User: The target is HisH, a subunit of imidazole glycerol phosphate synthase from Gammaproteobacteria.

Target sequence: MVPHKQRWIRCRERELFDLIKACTQPVLGICLGMQLLGRRSEESNGVDLLGIIDEDVPKMTDFGLPLPHMGWNRVYPQAGNRLFQGIEDGAYFYFVHSYAMPVNPWTIAQCNYGEPFTAAVHKDNFYGVQFHPERSGAAGAKLLKNFLEM

Starting nanobody, numbered sequentially: QVQLVESGGGLVQAGGSLRLSCAASGNISDYYDMGWYRQTPGSQRELVATIGILKRSPAGNTNYVDSVKGRFTISGDNAKNTVYLQMSSLKPEDTAVYYCNLAQAPPGSDELDEYWGQGTQVTVSS

Computed backbone of the complex, before any changes:
């Protein structure tokens, strides 16, 4: 396995980032893929990201809670969001992550783990979710279906 | 490698009780999540209850889906790496195959190691 610092450097290659940013179809980043939408991650002493969402991705404050944040937790979407159509407020999704984007103007859903953090973002054609919808049962399946029907 | 051994399923009348057990063995980290999920034919596997286990702490955080709150209790025995699901006031709607799950993430990794049991049938008759 390539160390994740080396993978970030390779993923930052100019042409790949330019191709992602030029995409006009709906795009969904999942977990690490959501974080990639941000400005800069604190992982590996700081790594520049795509900058689509103008917000950093710092390491979570632990508040006496273990890291990574691992397990099922409730997600609270903003009203009217297409991605969460038909999904109850406070539905459970599965998380495993140690870095998180803070709540910001592009946040479309929040989760609490010691403090609130961004569980999902939306800007233009780019969506991102911090949780793993593929491992989140019926709610996760519904979210993926909503995305694919956009 | 982690192995999960489930027991305690069966047939019970509505209003009755069952206790499911799941014993984990193998290379289990200091911080892991165990839980019970259930599945009916033609449906996706759904969460029932989870418990987060930190081996050096007394009780883990528990979560329940709303449909079982107040009726089901998940608990753990850290000395035996075993979790239990005490099911009370059972309804026909609780009829399903119940699966035990263990999930862990190694330190410094956000990659999930996940293990499932073989499943145990719970049938609640009217």
């Amino acid at each position: 396995m390539v160390p994740h610092k080396q993978r970030w450097i390779r993923c930052r290659e100019r042409e790949l980032f330019d191709l992602i940013k030029a995409c006009t179809q709906p795009v969904l980043g999942i977990c690490l893929g959501m974080q990639l939408l941000g400005r800069r991650s604190e992982e590996s002493n700081g790594v520049d990201l795509l900058g689509i969402i103008d917000e950093d991705v710092p390491k979570m404050t632990d508040f006496g809670l273990p890291l990574p944040h691992m397990g099922w937790n409730r997600v609270y979407p903003q009203a009217g969001n297409r991605l969460f159509q038909g999904i109850e407020d406070g539905a459970y999704f599965y998380f495993v992550h140690s870095y998180a984007m803070p709540v910001n103007p592009w946040t479309i859903a929040q989760c609490n783990y010691g403090e609130p953090f961004t569980a999902a973002v939306h800007k233009d054609n780019f969506y991102g979710v911090q949780f793993h919808p593929e491992r989140s049962g019926a709610a996760g399946a519904k979210l993926l279906k909503n995305f694919l029907e956009m | 490698q982690v192995q999960l051994v489930e027991s305690g399923g069966g047939l019970v009348q509505a209003g009755g009780s069952l206790r499911l057990s799941c014993a984990a063995s193998g290379n289990i980290s200091d911080y892991y999540d165990m839980g019970w999920y259930r599945q009916t034919p033609g449906s996706q596997r759904e969460l029932v209850a989870t418990i987060g286990i930190l081996k050096r702490s007394p009780a883990g955080n528990t979560n329940y889906v709303d449909s079982v709150k107040g009726r089901f209790t998940i608990s753990g025995d850290n000395a035996k790496n075993t979790v239990y699901l005490q099911m009370s006031s059972l309804k026909p709607e609780d009829t399903a195959v119940y699966y035990c799950n263990l999930a862990q993430a190694p330190p410094g990794s956000d990659e999930l190691d996940e293990y499932w049991g073989q499943g145990t049938q719970v049938t609640v008759s009217s």

Reply: All structures and effects described here are computed predictions, and real binding may differ.

User: What does Ala105→Thr do? In the binder's CDR3, Ala105 only grazes the target's Pro68, Met70 and Val96.

Reply: Predicted binding is essentially unchanged, so the starting nanobody remains the reference, the design that new mutations build on. Thr105 rests against target Pro68 and binder Leu54 meets target Pro66, apparently to little benefit.

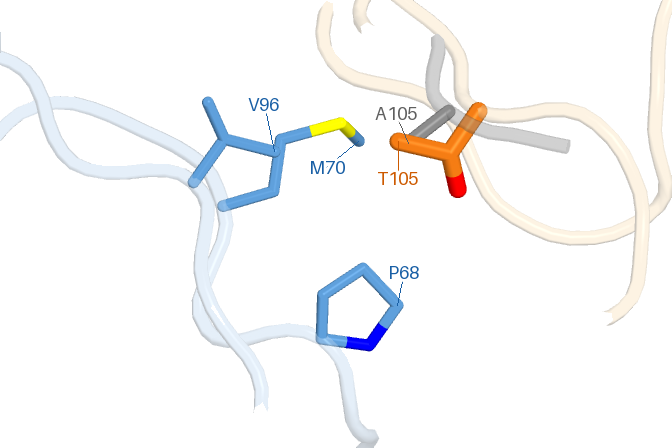
Ala105→Thr, with the old side chain gray, the new one orange, and target Pro68, Met70 and Val96 blue. Each close-up shows one of several predicted models, with close polar atoms joined by dashes; the text goes by what most predictions agree on, which may be fewer bonds.

User: What about Gln104→Val + Leu112→Lys + Glu114→Gln in CDR3? Gln104 brushes target Met70, Leu112 sits against target Met70, Tyr94, Val96 and Arg135, and Glu114 forms a salt bridge with that arginine.

Reply: This is predicted to weaken binding greatly, and no reliable pose emerges. Putting a positive charge near target Arg135 while removing its acidic partner is a plausible cause, though the mutations are not separated.

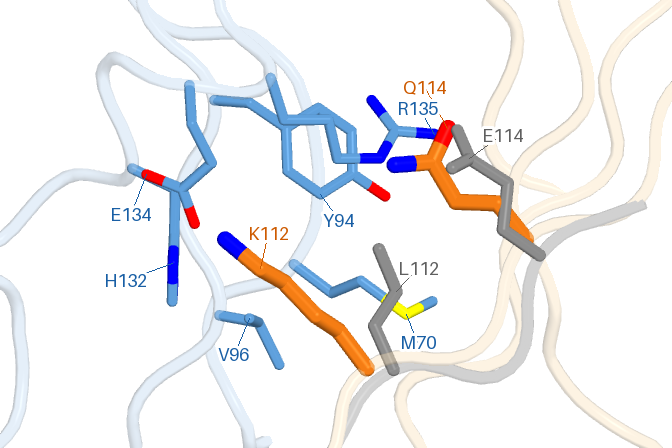
Leu112→Lys + Glu114→Gln overlaid on the reference pose, near target Met70, Tyr94, Val96 and Arg135.

User: And Tyr31→Phe + Asp33→Ser + Ser109→Tyr? In CDR1, Tyr31 lies against target Pro66 and Met70, while Asp33 skims target Met70, Gly71 and Tyr94. CDR3's Ser109 just reaches target Pro68.

Reply: Binding is expected to weaken sharply. The binder's placement is uncertain, so the lost polar groups and the added bulk at 109 are only suspects.

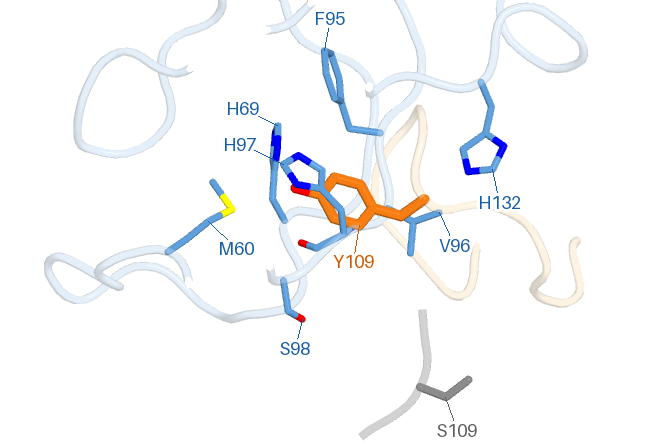
Ser109→Tyr overlaid on the reference pose, near target His69, Val96, His97 and Ser98.

User: How does Gly52→Gln fare? This CDR2 glycine has no consistent target contact.

Reply: It is predicted to strengthen binding, and this design becomes the reference. Gln52 only brushes target Pro66, Met70 and Tyr113. However, binder Tyr31 gains a hydrogen bond to the backbone of target Pro68, while binder Leu54 and Ala105 settle against target Pro66 and Pro68, respectively. The benefit may be indirect, through better seating of neighboring loops.

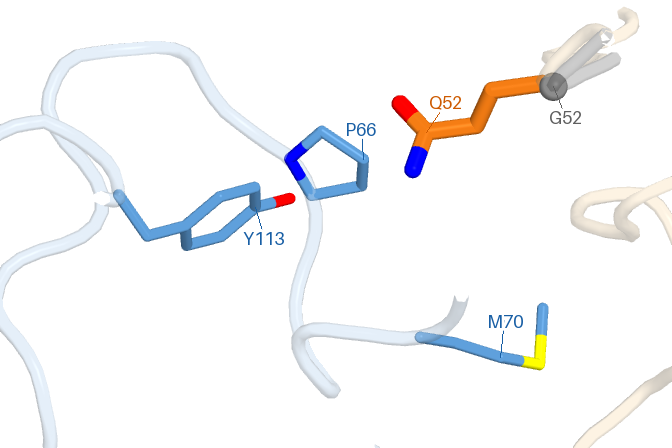
Gly52→Gln beside target Pro66, Met70 and Tyr113.

User: What happens with Asp113→Tyr, at a CDR3 position without lasting target contact?

Reply: Predicted binding weakens. The new tyrosine finds no steady partner either, yet the binder adopts another pose. The contacts do not explain why.

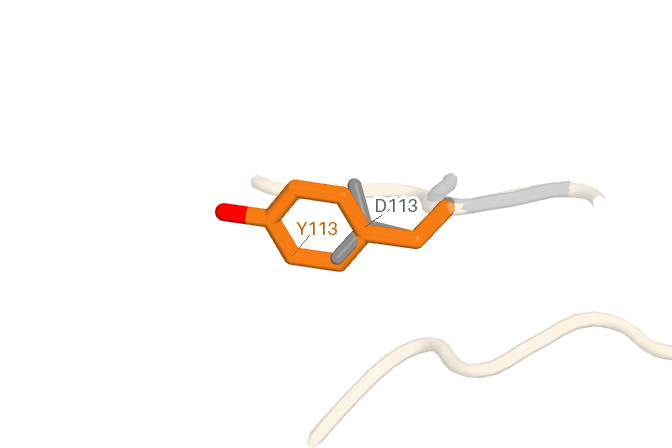
Binder Asp113→Tyr, with the reference overlaid on the new pose.

User: And Leu54→Gln + Pro107→Ala? CDR2's Leu54 rests on target Pro66, while CDR3's Pro107 has no regular target partner.

Reply: The pair is predicted to weaken binding considerably. In a different pose, Gln54 hydrogen-bonds to the backbone of target Phe63 and lies against target Leu65, while Ala107 stays unengaged. Losing proline might loosen CDR3, but this design cannot single out either mutation.

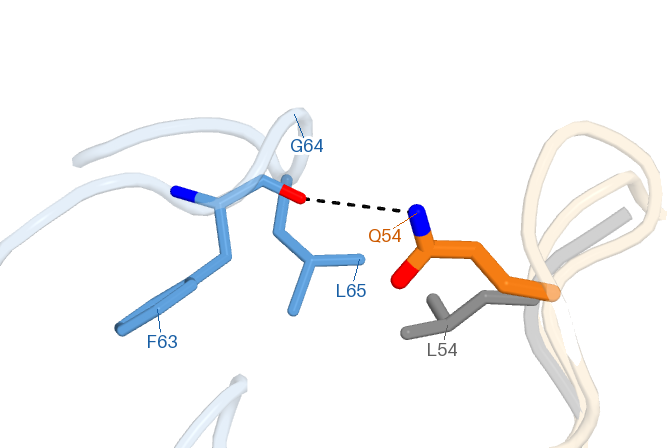
Leu54→Gln near target Phe63, Gly64 and Leu65, with the reference overlaid on the new pose.

User: What of Tyr31→Asn + Asp33→Phe + Glu114→Gln? Tyr31 covers target Pro66, Pro68 and Met70 and makes its backbone hydrogen bond. Asp33 grazes target Met70, Gly71 and Tyr94, and Glu114 pairs with target Arg135.

Reply: Much weaker binding is predicted, with no dependable pose. Losing both an aromatic contact and a salt bridge could account for it, as could crowding by Phe33.

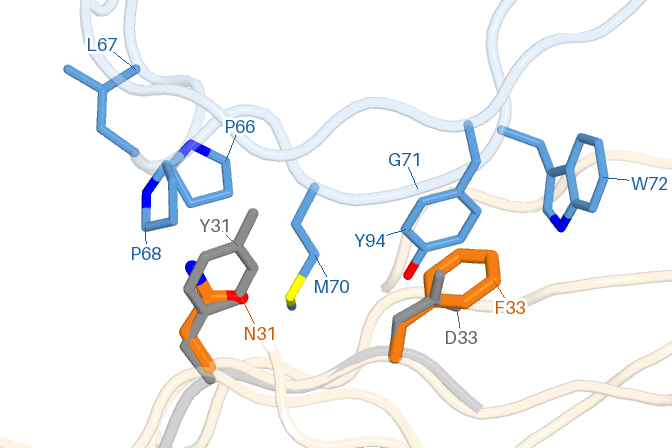
Tyr31→Asn + Asp33→Phe overlaid on the reference pose, near target Pro66, Pro68, Met70 and Tyr94.

User: How about Tyr31→Phe + Gln104→Met + Glu111→Ile? Tyr31 holds that same target loop, Gln104 skims target Met70, and CDR3's Glu111 brushes target Val2 and Pro3.

Reply: Together they are predicted to weaken binding. The pose shifts, with Phe31 on target Leu65, Met104 lacking a steady partner and Ile111 grazing target Trp72. Binder Asp66 also loses its salt bridge to target Arg74. Phenylalanine lacks tyrosine's hydrogen-bonding hydroxyl, which may contribute.

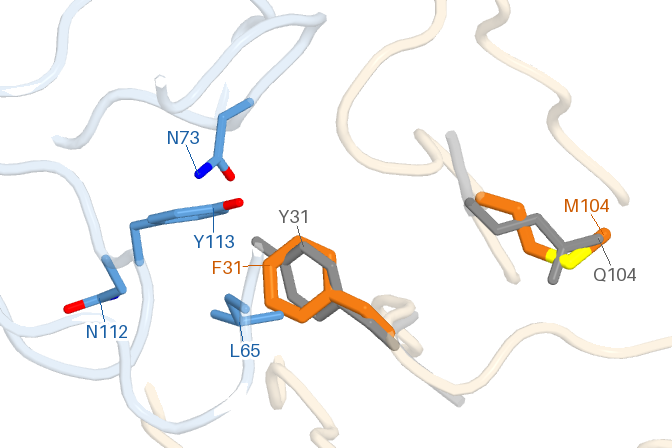
Tyr31→Phe + Gln104→Met near target Leu65, Asn73 and Tyr113, with the reference overlaid on the new pose.

User: What does Leu54→Met do, where leucine meets target Pro66?

Reply: Binding is expected to weaken. Met54 keeps that contact, but the pose shifts; perhaps the more flexible hydrophobic side chain seats the loop differently.

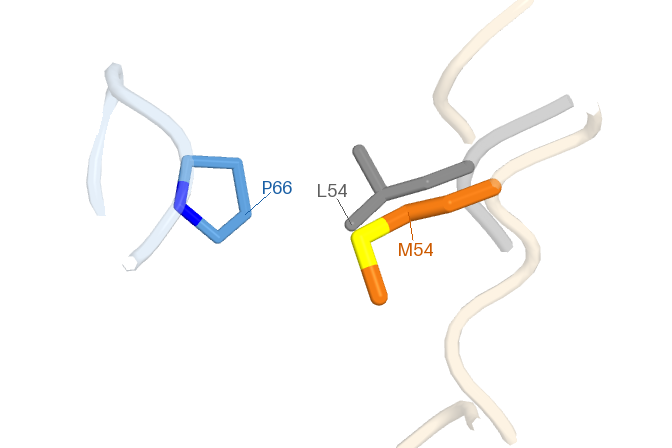
Leu54→Met beside target Pro66.

User: And Leu54→Gln + Ser57→Lys + Ala105→Thr? Leu54 and Ala105 touch target Pro66 and Pro68, respectively, while CDR2's Ser57 has no stable contact.

Reply: This combination is predicted to strengthen binding, so all three join Gln52 in the reference. Gln54 and Thr105 touch the same prolines and Lys57 stays unengaged, leaving the gain unexplained. Gln54 also appeared in a much poorer design, so its accompanying mutations seem to matter.

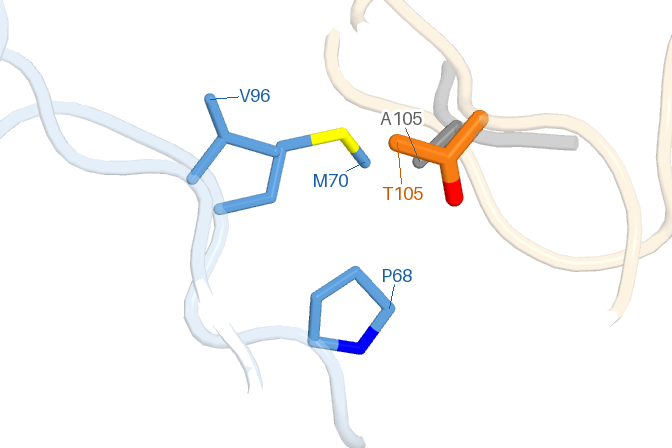
Ala105→Thr beside target Pro68, Met70 and Val96.

User: What about Arg56→Ser? This CDR2 arginine makes no persistent target contact.

Reply: Predicted binding stays about level, and the reference keeps Arg56. Serine does not engage the target either, which probably explains the tolerance.

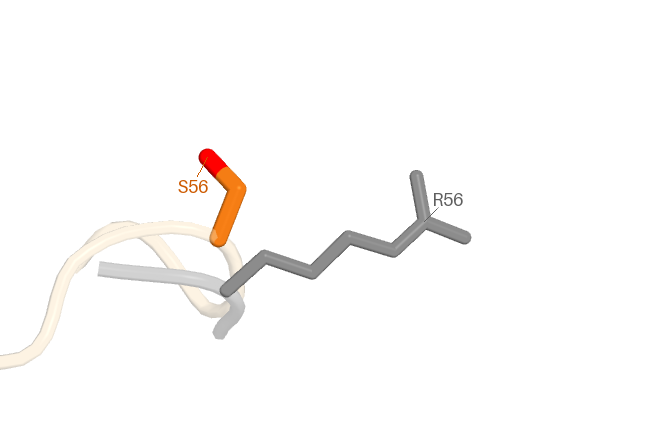
Arg56→Ser in the binder.

User: How does Asp110→Glu + Leu112→Phe fare? In this reference, CDR3's Asp110 lies against target His97 and Ser98, hydrogen-bonding to the serine's backbone and side chain. Leu112 contacts target Met70, Tyr94 and Val96.

Reply: The prediction is weaker binding. Glu110 loses those bonds and approaches the similarly charged target Glu43. That may outweigh Phe112 resting on target Tyr94, Val96, His132 and Arg135, and binder Asp33 closing onto target Met70.

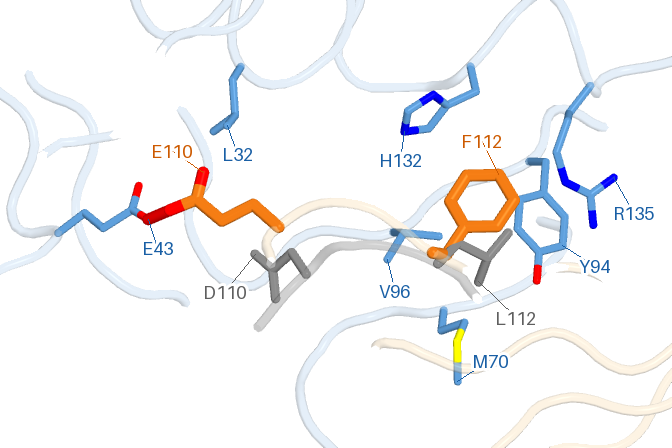
Asp110→Glu + Leu112→Phe near target Glu43, Tyr94, Val96, His132 and Arg135.

User: And Pro107→Ala alone? The proline still has no consistent target contact.

Reply: No clear change in binding is predicted, so Pro107 stays. Ala107 gains no contact, and binder Asn101 loses its hydrogen bond to target Arg135. The proline seems dispensable, at least in this reference.

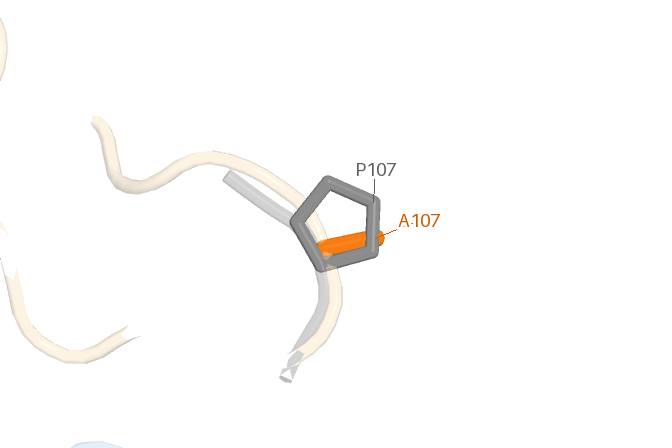
Pro107→Ala in the binder.

User: What about Tyr31→Phe + Asp110→Tyr? Tyr31 touches target Pro66, Pro68 and Met70, Asp110 touches target His97 and Ser98, and both make hydrogen bonds.

Reply: These are predicted to weaken binding. The binder sits differently, with Phe31 against target Leu65, while Tyr110 meets target Tyr94 and makes a backbone hydrogen bond with target Trp72. The original polar groups probably help fix the orientation.

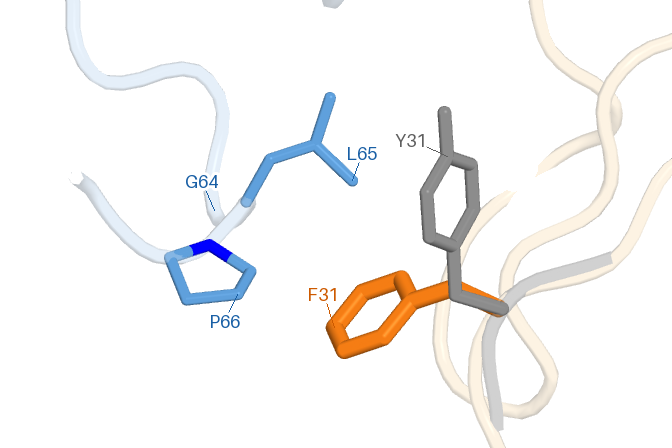
Tyr31→Phe near target Gly64, Leu65 and Pro66, with the reference overlaid on the new pose.

User: What does Ala103→Arg do? This CDR3 alanine lightly touches target Met70 and Tyr94.

Reply: Predicted binding weakens greatly. Arg103 lies on target Tyr94 but near the positive target Arg135. The pose shifts, binder Tyr37 and Asn101 lose hydrogen bonds to Arg135, and binder Asp110 no longer rests against target Ser98. Repulsion and bulk are likely causes.

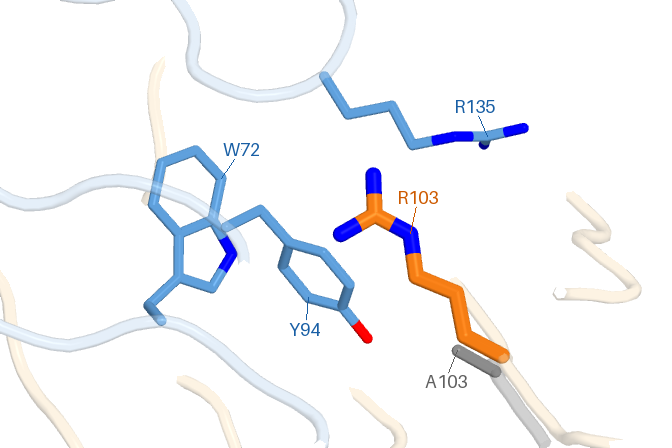
Ala103→Arg beside target Trp72, Tyr94 and Arg135.

User: And Gln52→Leu + Glu114→Asp? Gln52 now hydrogen-bonds to the backbone of target Met70, and Glu114 forms its salt bridge with target Arg135.

Reply: The pair is predicted to strengthen binding, and both enter the reference. Leu52 grazes target Pro66 and Met70, while Asp114 keeps the salt bridge. Binder Asp33, Gln44 and Trp116 gain contacts with target Met70, Gly137 and Arg135, respectively, although binder Thr105 and Leu112 ease off target Pro68 and Met70. The shorter acid may draw the framework closer, but neither mutation is tested alone.

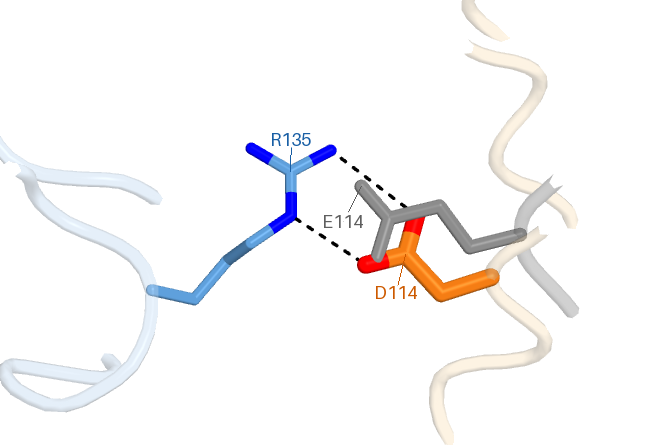
Glu114→Asp beside target Arg135.

User: Which design is best overall?

Reply: It carries Gly52→Leu + Leu54→Gln + Ser57→Lys + Ala105→Thr + Glu114→Asp. Its interface is confidently modelled, and it is predicted to bind far more strongly than the starting nanobody.

Its sequence: QVQLVESGGGLVQAGGSLRLSCAASGNISDYYDMGWYRQTPGSQRELVATILIQKRKPAGNTNYVDSVKGRFTISGDNAKNTVYLQMSSLKPEDTAVYYCNLAQTPPGSDELDDYWGQGTQVTVSS

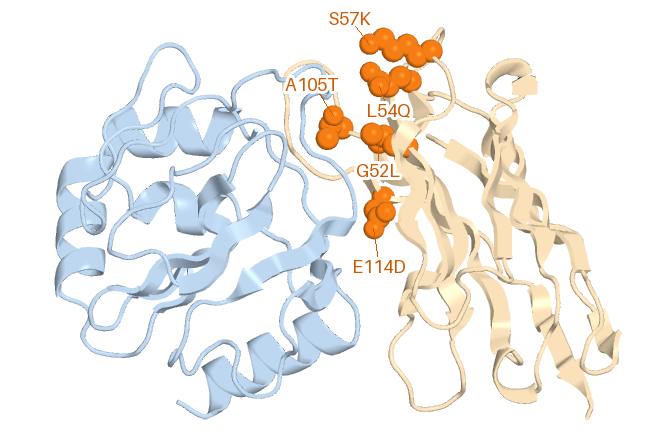
The final complex, with the target pale blue, the binder pale orange and side chains that differ from the start as orange spheres.

User: What does this target want from a binder?

Reply: The predictions favor tyrosine at binder position 31, combining a ring against the target's Pro66 to Met70 loop with a hydrogen bond to its backbone. They also favor a short, hydrogen-bonding aspartate at 110 for target Ser98, leucine at 112 for hydrophobic target Val96, and an acid at 114 for target Arg135. These preferences are inferred from combined mutations.

The binder's framework contributes too, though it is never varied: Tyr37 and Leu47 lie against target Trp72, Asp66 pairs with target Arg74, Gln44 meets target Gly137, and Trp116 rests on target Arg135. At binder position 52, glutamine is favored over glycine, and leucine suits it alongside Asp114.

The predictions argue against positive charge near target Arg135, particularly in place of the binder's small Ala103, and against combinations that give up the hydrogen bonds of binder Tyr31 or Asp110.